# Mutating a minibinder against a DsrE family protein

The target is a DsrE family protein from Acidithiobacillus.

Target sequence: MKQLIILVTTLNMENLVAITDIFDGARAASDDYHVEIILTGESGIIATLQAAENGLDVKLMYSIYESMRTAKSSGVKINICERSIEWCNLNNNKLIPEIDSIVSSQYIMERSTPDTYVVYL

Starting binder sequence: GAHLSAEQMGLIFKLVGEYQQVARKNGEEVSFSLSMTAEEIKELLRKIYKVAEPEDRKAIEALIASLN

The predicted pose of the binder on its target:
């Protein structure tokens, strides 16, 4: 089965549906692909419960986390790039349990194989 | 932006992932954005259609027809 990487750079934090669509779409794609979501850039802000202190509604965050868990139950992996942690100033924050691992930019580059498709968001 | 079902979004991810490089070699830029309107997504899908394998064309046509 081929691999699909969804690189997420920014999120429209004013539009819950646009955010949950990413995870719901990844779940649907996991029928045919091994799917990995990598949070990079500004998107890492959702990887901590402290996102509410950055202007996000707690109810909205719980909806996002639920969509992440549903995608993970179908085998989707959700990782965060170490540079996103630095960009979002999360080094002293506890990551949500929905994050599977922290990955380097080298990891992302090494995944550029003939059997791997990449979608940038 | 367009309102998309999980199935529509998943198919868009698959098609963009599979065809972005092929389309680029054919002179077409294929980039998906969550802010795209339904008409912008249709334009994207038409670009993919030009280079799509026959087994994917029917799915692309159905996807275009389903967008509002």
């Amino acid at each position: 089965m081929k691999q699909l990487i969804i690189l997420v750079t920014t999120l429209n934090m004013e539009n819950l549906v646009a955010i949950t669509d990413i995870f719901d779409g990844a779940r649907a794609a996991s029928d045919d692909y091994h799917v990995e979501i990598i949070l990079t850039g500004e998107s890492g802000i959702i990887a901590t419960l402290q996102a509410a202190e950055n202007g996000l509604d707690v109810k909205l965050m719980y909806s996002i986390y639920e969509s992440m868990r549903t995608a993970k139950s179908s085998g989707v992996k959700i990782n965060i790039c170490e540079r996103s942690i630095e960009w979002c100033n999360l080094n002293n924050n506890k990551l949500i349990p929905e994050i599977d691992s922290i990955v380097s930019s080298q990891y992302i580059m090494e995944r550029s194989t003939p059997d791997t498709y990449v979608v940038y968001l | 932006g367009a309102h998309l079902s999980a199935e529509q979004m998943g198919l868009i991810f698959k098609l963009v992932g599979e065809y972005q490089q092929v389309a680029r070699k054919n002179g077409e830029e294929v980039s998906f954005s969550l802010s795209m309107t339904a008409e912008e997504i249709k334009e994207l899908l038409r670009k993919i259609y030009k280079v799509a394998e026959p087994e994917d064309r029917k799915a692309i046509e159905a996807l275009i027809a389903s967008l509002n």

All structures and binding outcomes here are predictions from a modelled interface, not measurements.

## A6M

Problem: In the starting binder, A6 on helix 1 rests against the target's D24. What does a longer, flexible methionine do here?

Solution: The design is inferior by the score, so the start remains the running best. The binder cannot be placed reliably, which leaves its new contacts unknown. Methionine may need more room than this spot offers.

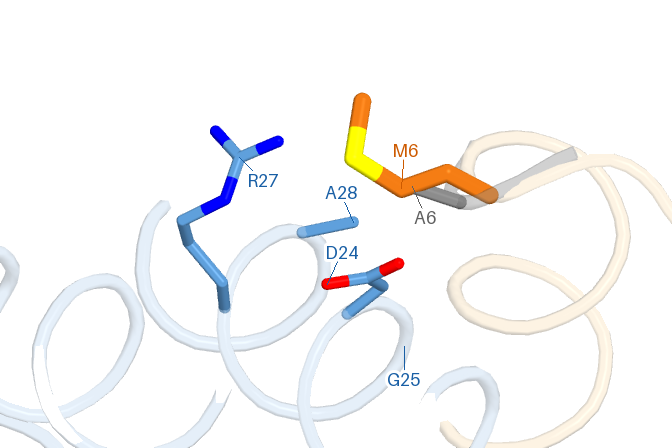
A6M, with the old side chain in gray, the new one in orange, and target residues D24, G25, R27 and A28 in blue. Here and below, any dashes link polar atoms that lie close in one sampled model; the description keeps to bonds found in a majority of the models.

## G17P

Problem: The binder's G17, in helix 1, grazes the target's L4, Y117, V118 and V119. How does proline fare in its place?

Solution: The predicted loss is large, and no dependable binding geometry emerges. Proline lacks the backbone NH needed for a helical hydrogen bond, so it may distort the helix as well as crowd the target's strands.

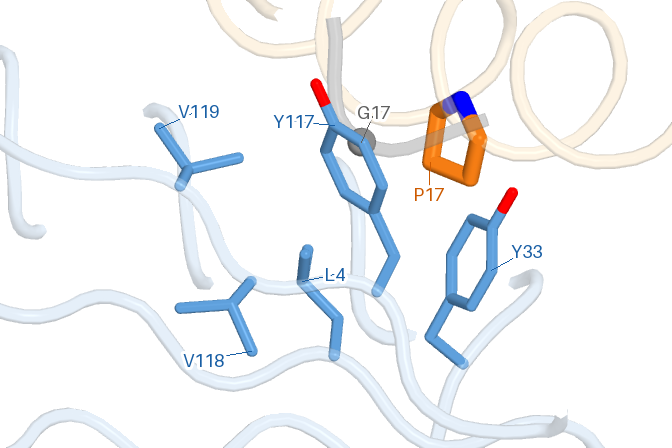
G17P beside target residues L4, Y117, V118 and V119.

## G10I

Problem: G10 in the binder's first helix lightly brushes G25, A28 and A29 on a target helix. What follows from a change to isoleucine?

Solution: The modelled interaction gets much weaker, with the binder's position uncertain. Glycines and alanines let helices approach closely, and a branched side chain probably holds these two apart.

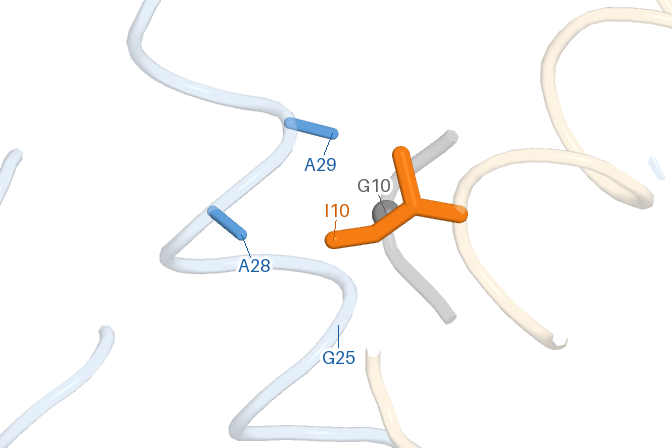
G10I with target residues G25, A28 and A29.

## K14F

Problem: The binder's K14, on helix 1, lies against the target's A29 and Y33 and forms a salt bridge with its D32. How does phenylalanine compare?

Solution: The mutation brings a predicted loss, and its contacts cannot be assigned. Phenylalanine offers nonpolar surface but cannot pair with aspartate, so the missing charge is a likely cause.

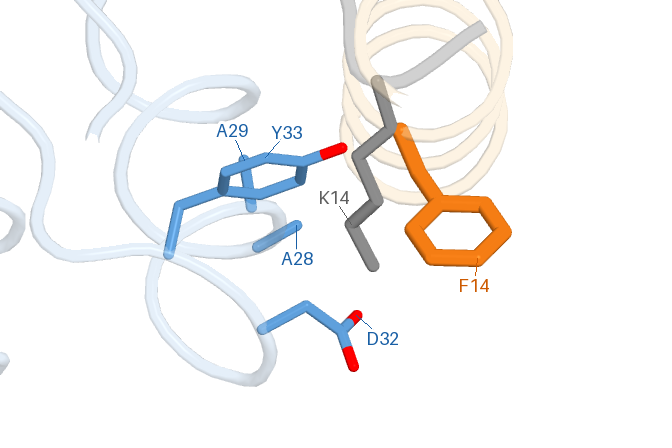
K14F near target residues A29, D32 and Y33.

## G17L

Problem: Leucine replaces the binder's G17, which skims the target's L4 and Y117 through V119. What does a hydrophobic side chain do beside these strands?

Solution: This design is far inferior by the score and has no trustworthy bound arrangement. Leucine suits helices well, which points to lack of space as the difficulty.

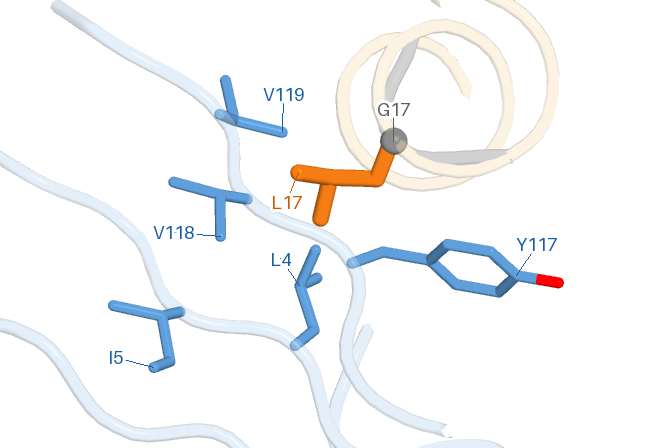
G17L, overlaid on the earlier design's pose, with target residues L4, I5 and Y117 through V119.

## M9A+F13H+E18L

Problem: On the binder's helix 1, M9 touches target D21 and G25, while F13 meets target I6, I22, G25, V119 and L121. Binder E18 hydrogen bonds to target Y33 and leans on both Y33 and Y117. What happens when they become alanine, histidine and leucine, respectively?

Solution: Together they produce a large predicted loss, leaving the interface unresolved. A polar histidine may suit the hydrophobic patch poorly, alanine offers less packing surface, and leucine cannot keep the hydrogen bond. The effect cannot be pinned on any one mutation.

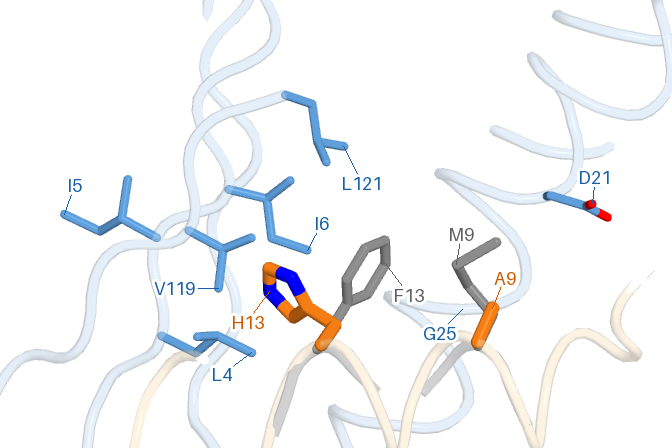
F13H and M9A, overlaid on the earlier design's pose, with target residues I6, D21, G25, V119 and L121.

## K14H

Problem: Binder K14 pairs with the target's D32 and touches its A29 and Y33. What is the effect of histidine, a polar ring?

Solution: The modelled interaction becomes much weaker, and the binder finds no clear placement. Histidine is shorter than lysine and mostly uncharged at neutral pH, so it probably gives up the salt bridge while supplying less nonpolar surface than phenylalanine.

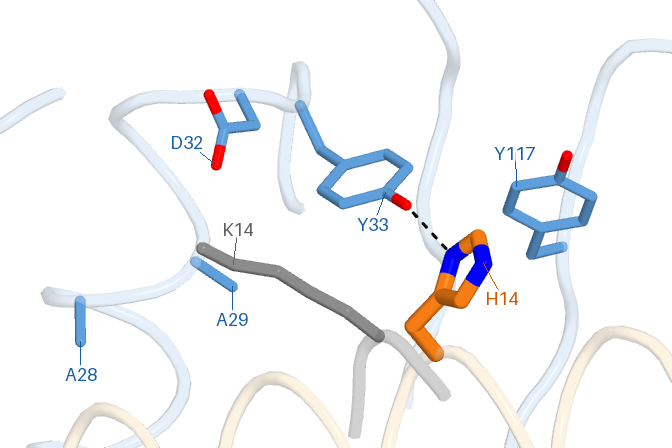
K14H with target residues A29, D32, Y33 and Y117.

## V16G

Problem: V16 on the binder's helix 1 sits against the target's V119. What comes of removing its side chain?

Solution: A large predicted loss follows, with no reliable picture of the complex. Glycine presumably forfeits the hydrophobic contact between the valines, and its flexibility may also loosen the helix.

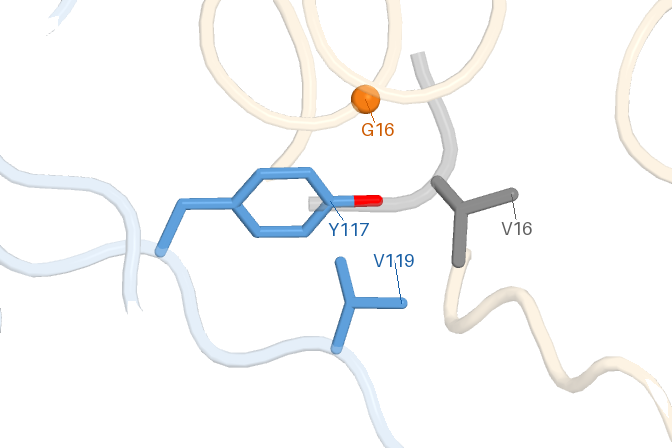
V16G beside target residues Y117 and V119.

## G17V

Problem: Binder G17 only just reaches the target's L4, Y117, V118 and V119. How does the compact, branched valine perform there?

Solution: By the score it is far inferior, and its contacts are uncertain. Proline, leucine and valine all fare alike, suggesting that the helix runs too near the target's strands to accommodate them.

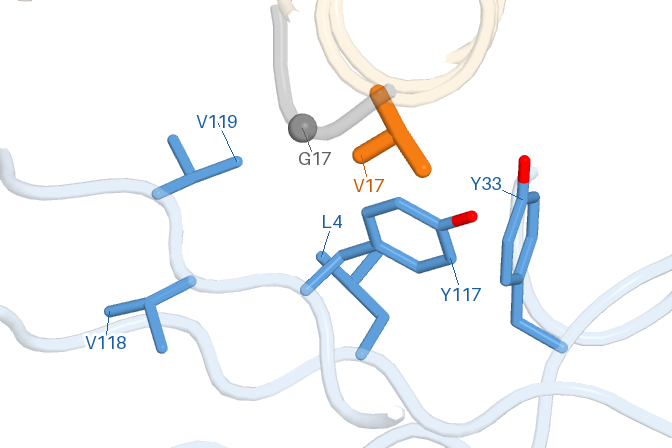
G17V with target residues L4, Y33 and Y117 through V119.

## A6N

Problem: The binder's A6 touches the target's D24. What changes with asparagine, which can donate hydrogen bonds?

Solution: The modelled interaction weakens sharply, and no convincing pose is found. Asparagine is larger than alanine and less favorable in a helix, and either property could contribute.

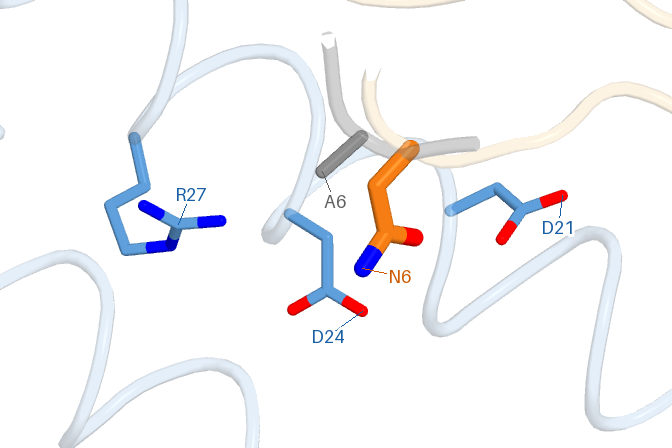
A6N near target residues D21, D24 and R27.

## A6S

Problem: Serine adds just a hydroxyl to binder A6, next to the target's D24. How does this design compare with the running best?

Solution: It is inferior by the score, though less so than the asparagine design. Without a dependable pose, contacts cannot explain this. Alanine's combination of small size and strong helix preference may be what the position favors.

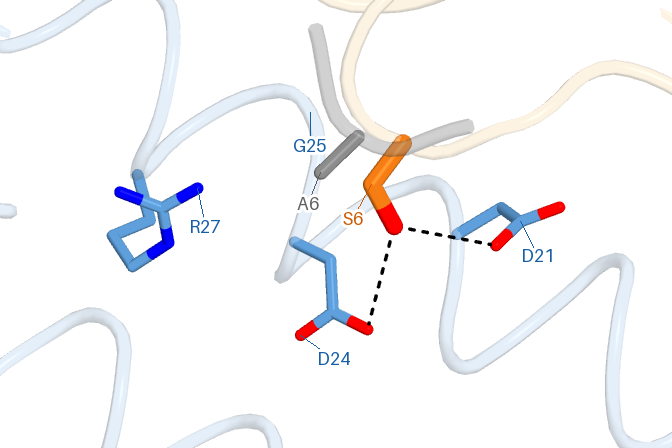
A6S with target residues D21, D24, G25 and R27.

## A6Y+M9K+G17M

Problem: Binder A6 contacts target D24, binder M9 contacts target D21 and G25, and binder G17 grazes the target's strands. What do tyrosine, lysine and methionine, respectively, do together?

Solution: The result is a large predicted loss with an undetermined binding mode. Added bulk at binder positions 6 and 17 fits the earlier losses, but the mutations are not separated here, and the role of M9K is unknown.

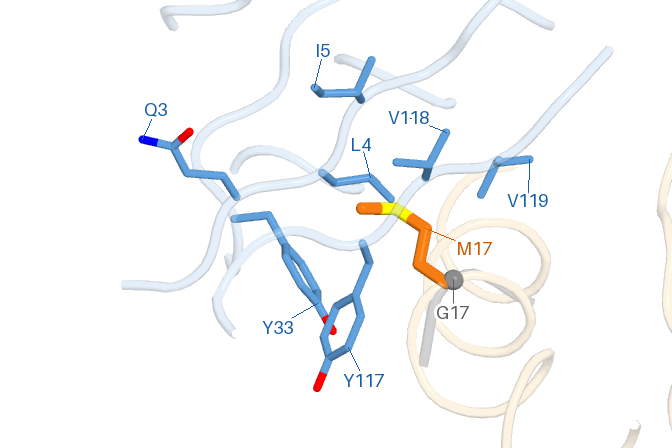
G17M, overlaid on the earlier design's pose, with target residues L4, Y33 and Y117 through V119.

## G10S

Problem: Binder G10 makes faint contact with the target's G25, A28 and A29. What does a small polar serine do there?

Solution: The modelled interaction gets weaker, and the new contacts remain unclear. The loss is smaller than with isoleucine, consistent with a tight gap where the cost grows with side chain size.

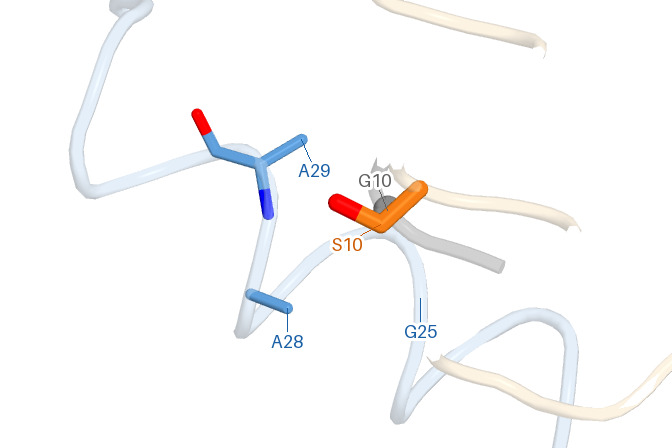
G10S beside target residues G25, A28 and A29.

## G1Q

Problem: G1, in the loop at the binder's N terminus, has no lasting contact with the target. What happens when it becomes glutamine?

Solution: This design is superior by the score and becomes the running best. Q1 hydrogen bonds to the target's N15. The long polar side chain probably helps by reaching a target loop without crowding the helix interface.

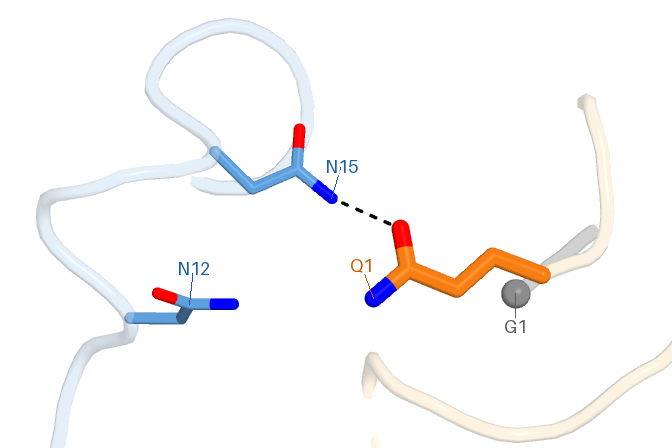
G1Q with target residues N12 and N15.

## Q1H

Problem: The binder's Q1 now hydrogen bonds to the target's N15. How does histidine compare?

Solution: The modelled interaction is essentially unchanged, and the running best keeps Q1. H1 also hydrogen bonds to target N15, suggesting that the bond matters more than which of these side chains supplies it.

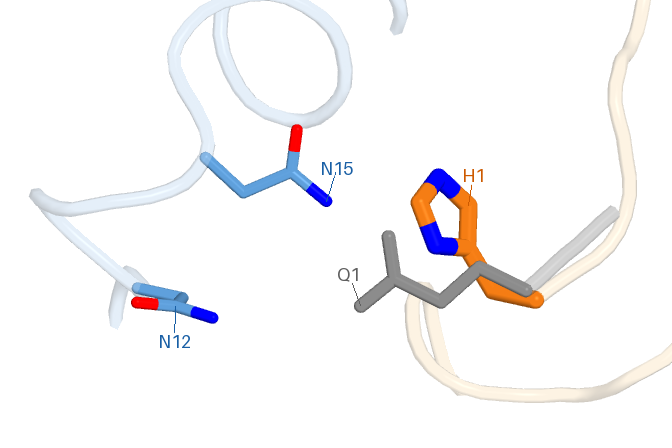
Q1H near target residues N12 and N15.

## E18K

Problem: Binder E18 hydrogen bonds to the target's Y33 and rests on its Y33 and Y117. What does reversing the charge do?

Solution: The predicted gain is large, and E18K joins G1Q in the running best. K18 still lies against target Y117 but leaves Y33, and binder K14 loses its packing against target D32. These contacts do not explain the gain. One possibility is that a positive charge better complements the acidic target helix carrying D21, D24 and D32.

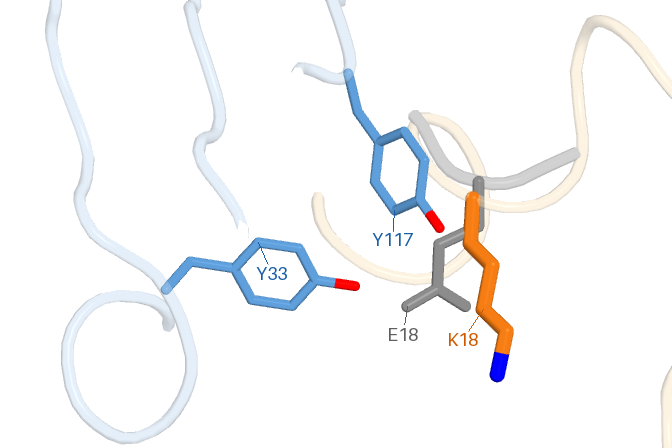
E18K beside target residues Y33 and Y117.

## R24A+L34P+S35E

Problem: The binder's L34, in a loop, touches the target's I22. Neither its loop neighbor S35 nor R24 on helix 1 contacts the target consistently. What results from alanine at 24, proline at 34 and glutamate at 35?

Solution: The modelled interaction gets stronger, and all three mutations are kept. P34 nestles against target A18 and I22, while E35 hydrogen bonds to target N12 and N15 and also lies against N12. Binder F13 gains contact with target A26, and binder A24 still has no steady partner. Proline may stiffen the loop while glutamate accepts hydrogen bonds from the asparagines, although no single mutation can be credited.

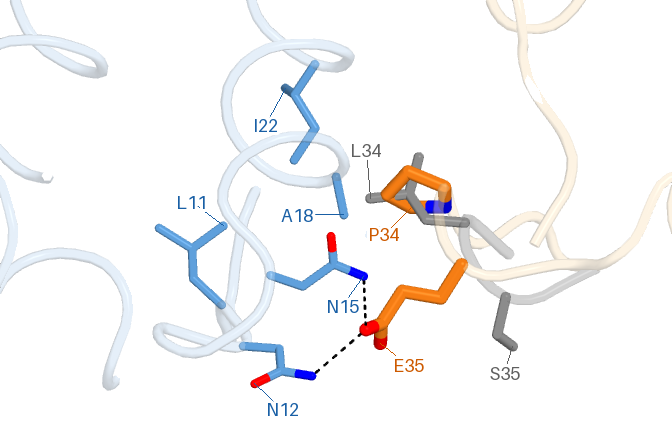
L34P and S35E with target residues N12, N15, A18 and I22.

## G1Q+E18K+R24A+L34P+S35E

The best design overall carries these five mutations. It is far superior to the start by the score, and its interface is predicted with confidence.

Final binder sequence: QAHLSAEQMGLIFKLVGKYQQVAAKNGEEVSFSPEMTAEEIKELLRKIYKVAEPEDRKAIEALIASLN

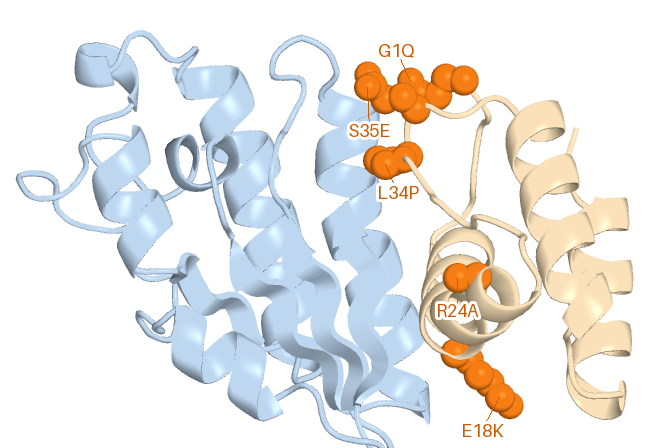
The final complex, with the target in pale blue, the binder in pale orange, and side chains that differ from the start as orange spheres.

## What the predictions favor

Against this target, the predictions favor a closely fitting binder helix with alanine at 6 and glycine at 10 and 17. Hydrophobic side chains lie between them: M9 against target D21 and G25, F13 among target I6, I22, G25, A26 and L121, and V16 on target V119. Support for M9 and F13 is less direct, since neither is mutated alone. Lysine is preferred at binder position 14, where it retains the salt bridge to target D32, and at 18, beside target Y117.

In the binder's loops, the predictions favor a hydrogen-bonding glutamine or histidine at 1 for target N15. They also favor P34 against target A18 and I22 with E35 toward target N12 and N15, a pairing assessed only alongside R24A.

The changes to avoid, by these predictions, are larger residues at binder positions 6, 10 and 17, aromatic rings in place of K14, and removal of the V16 side chain.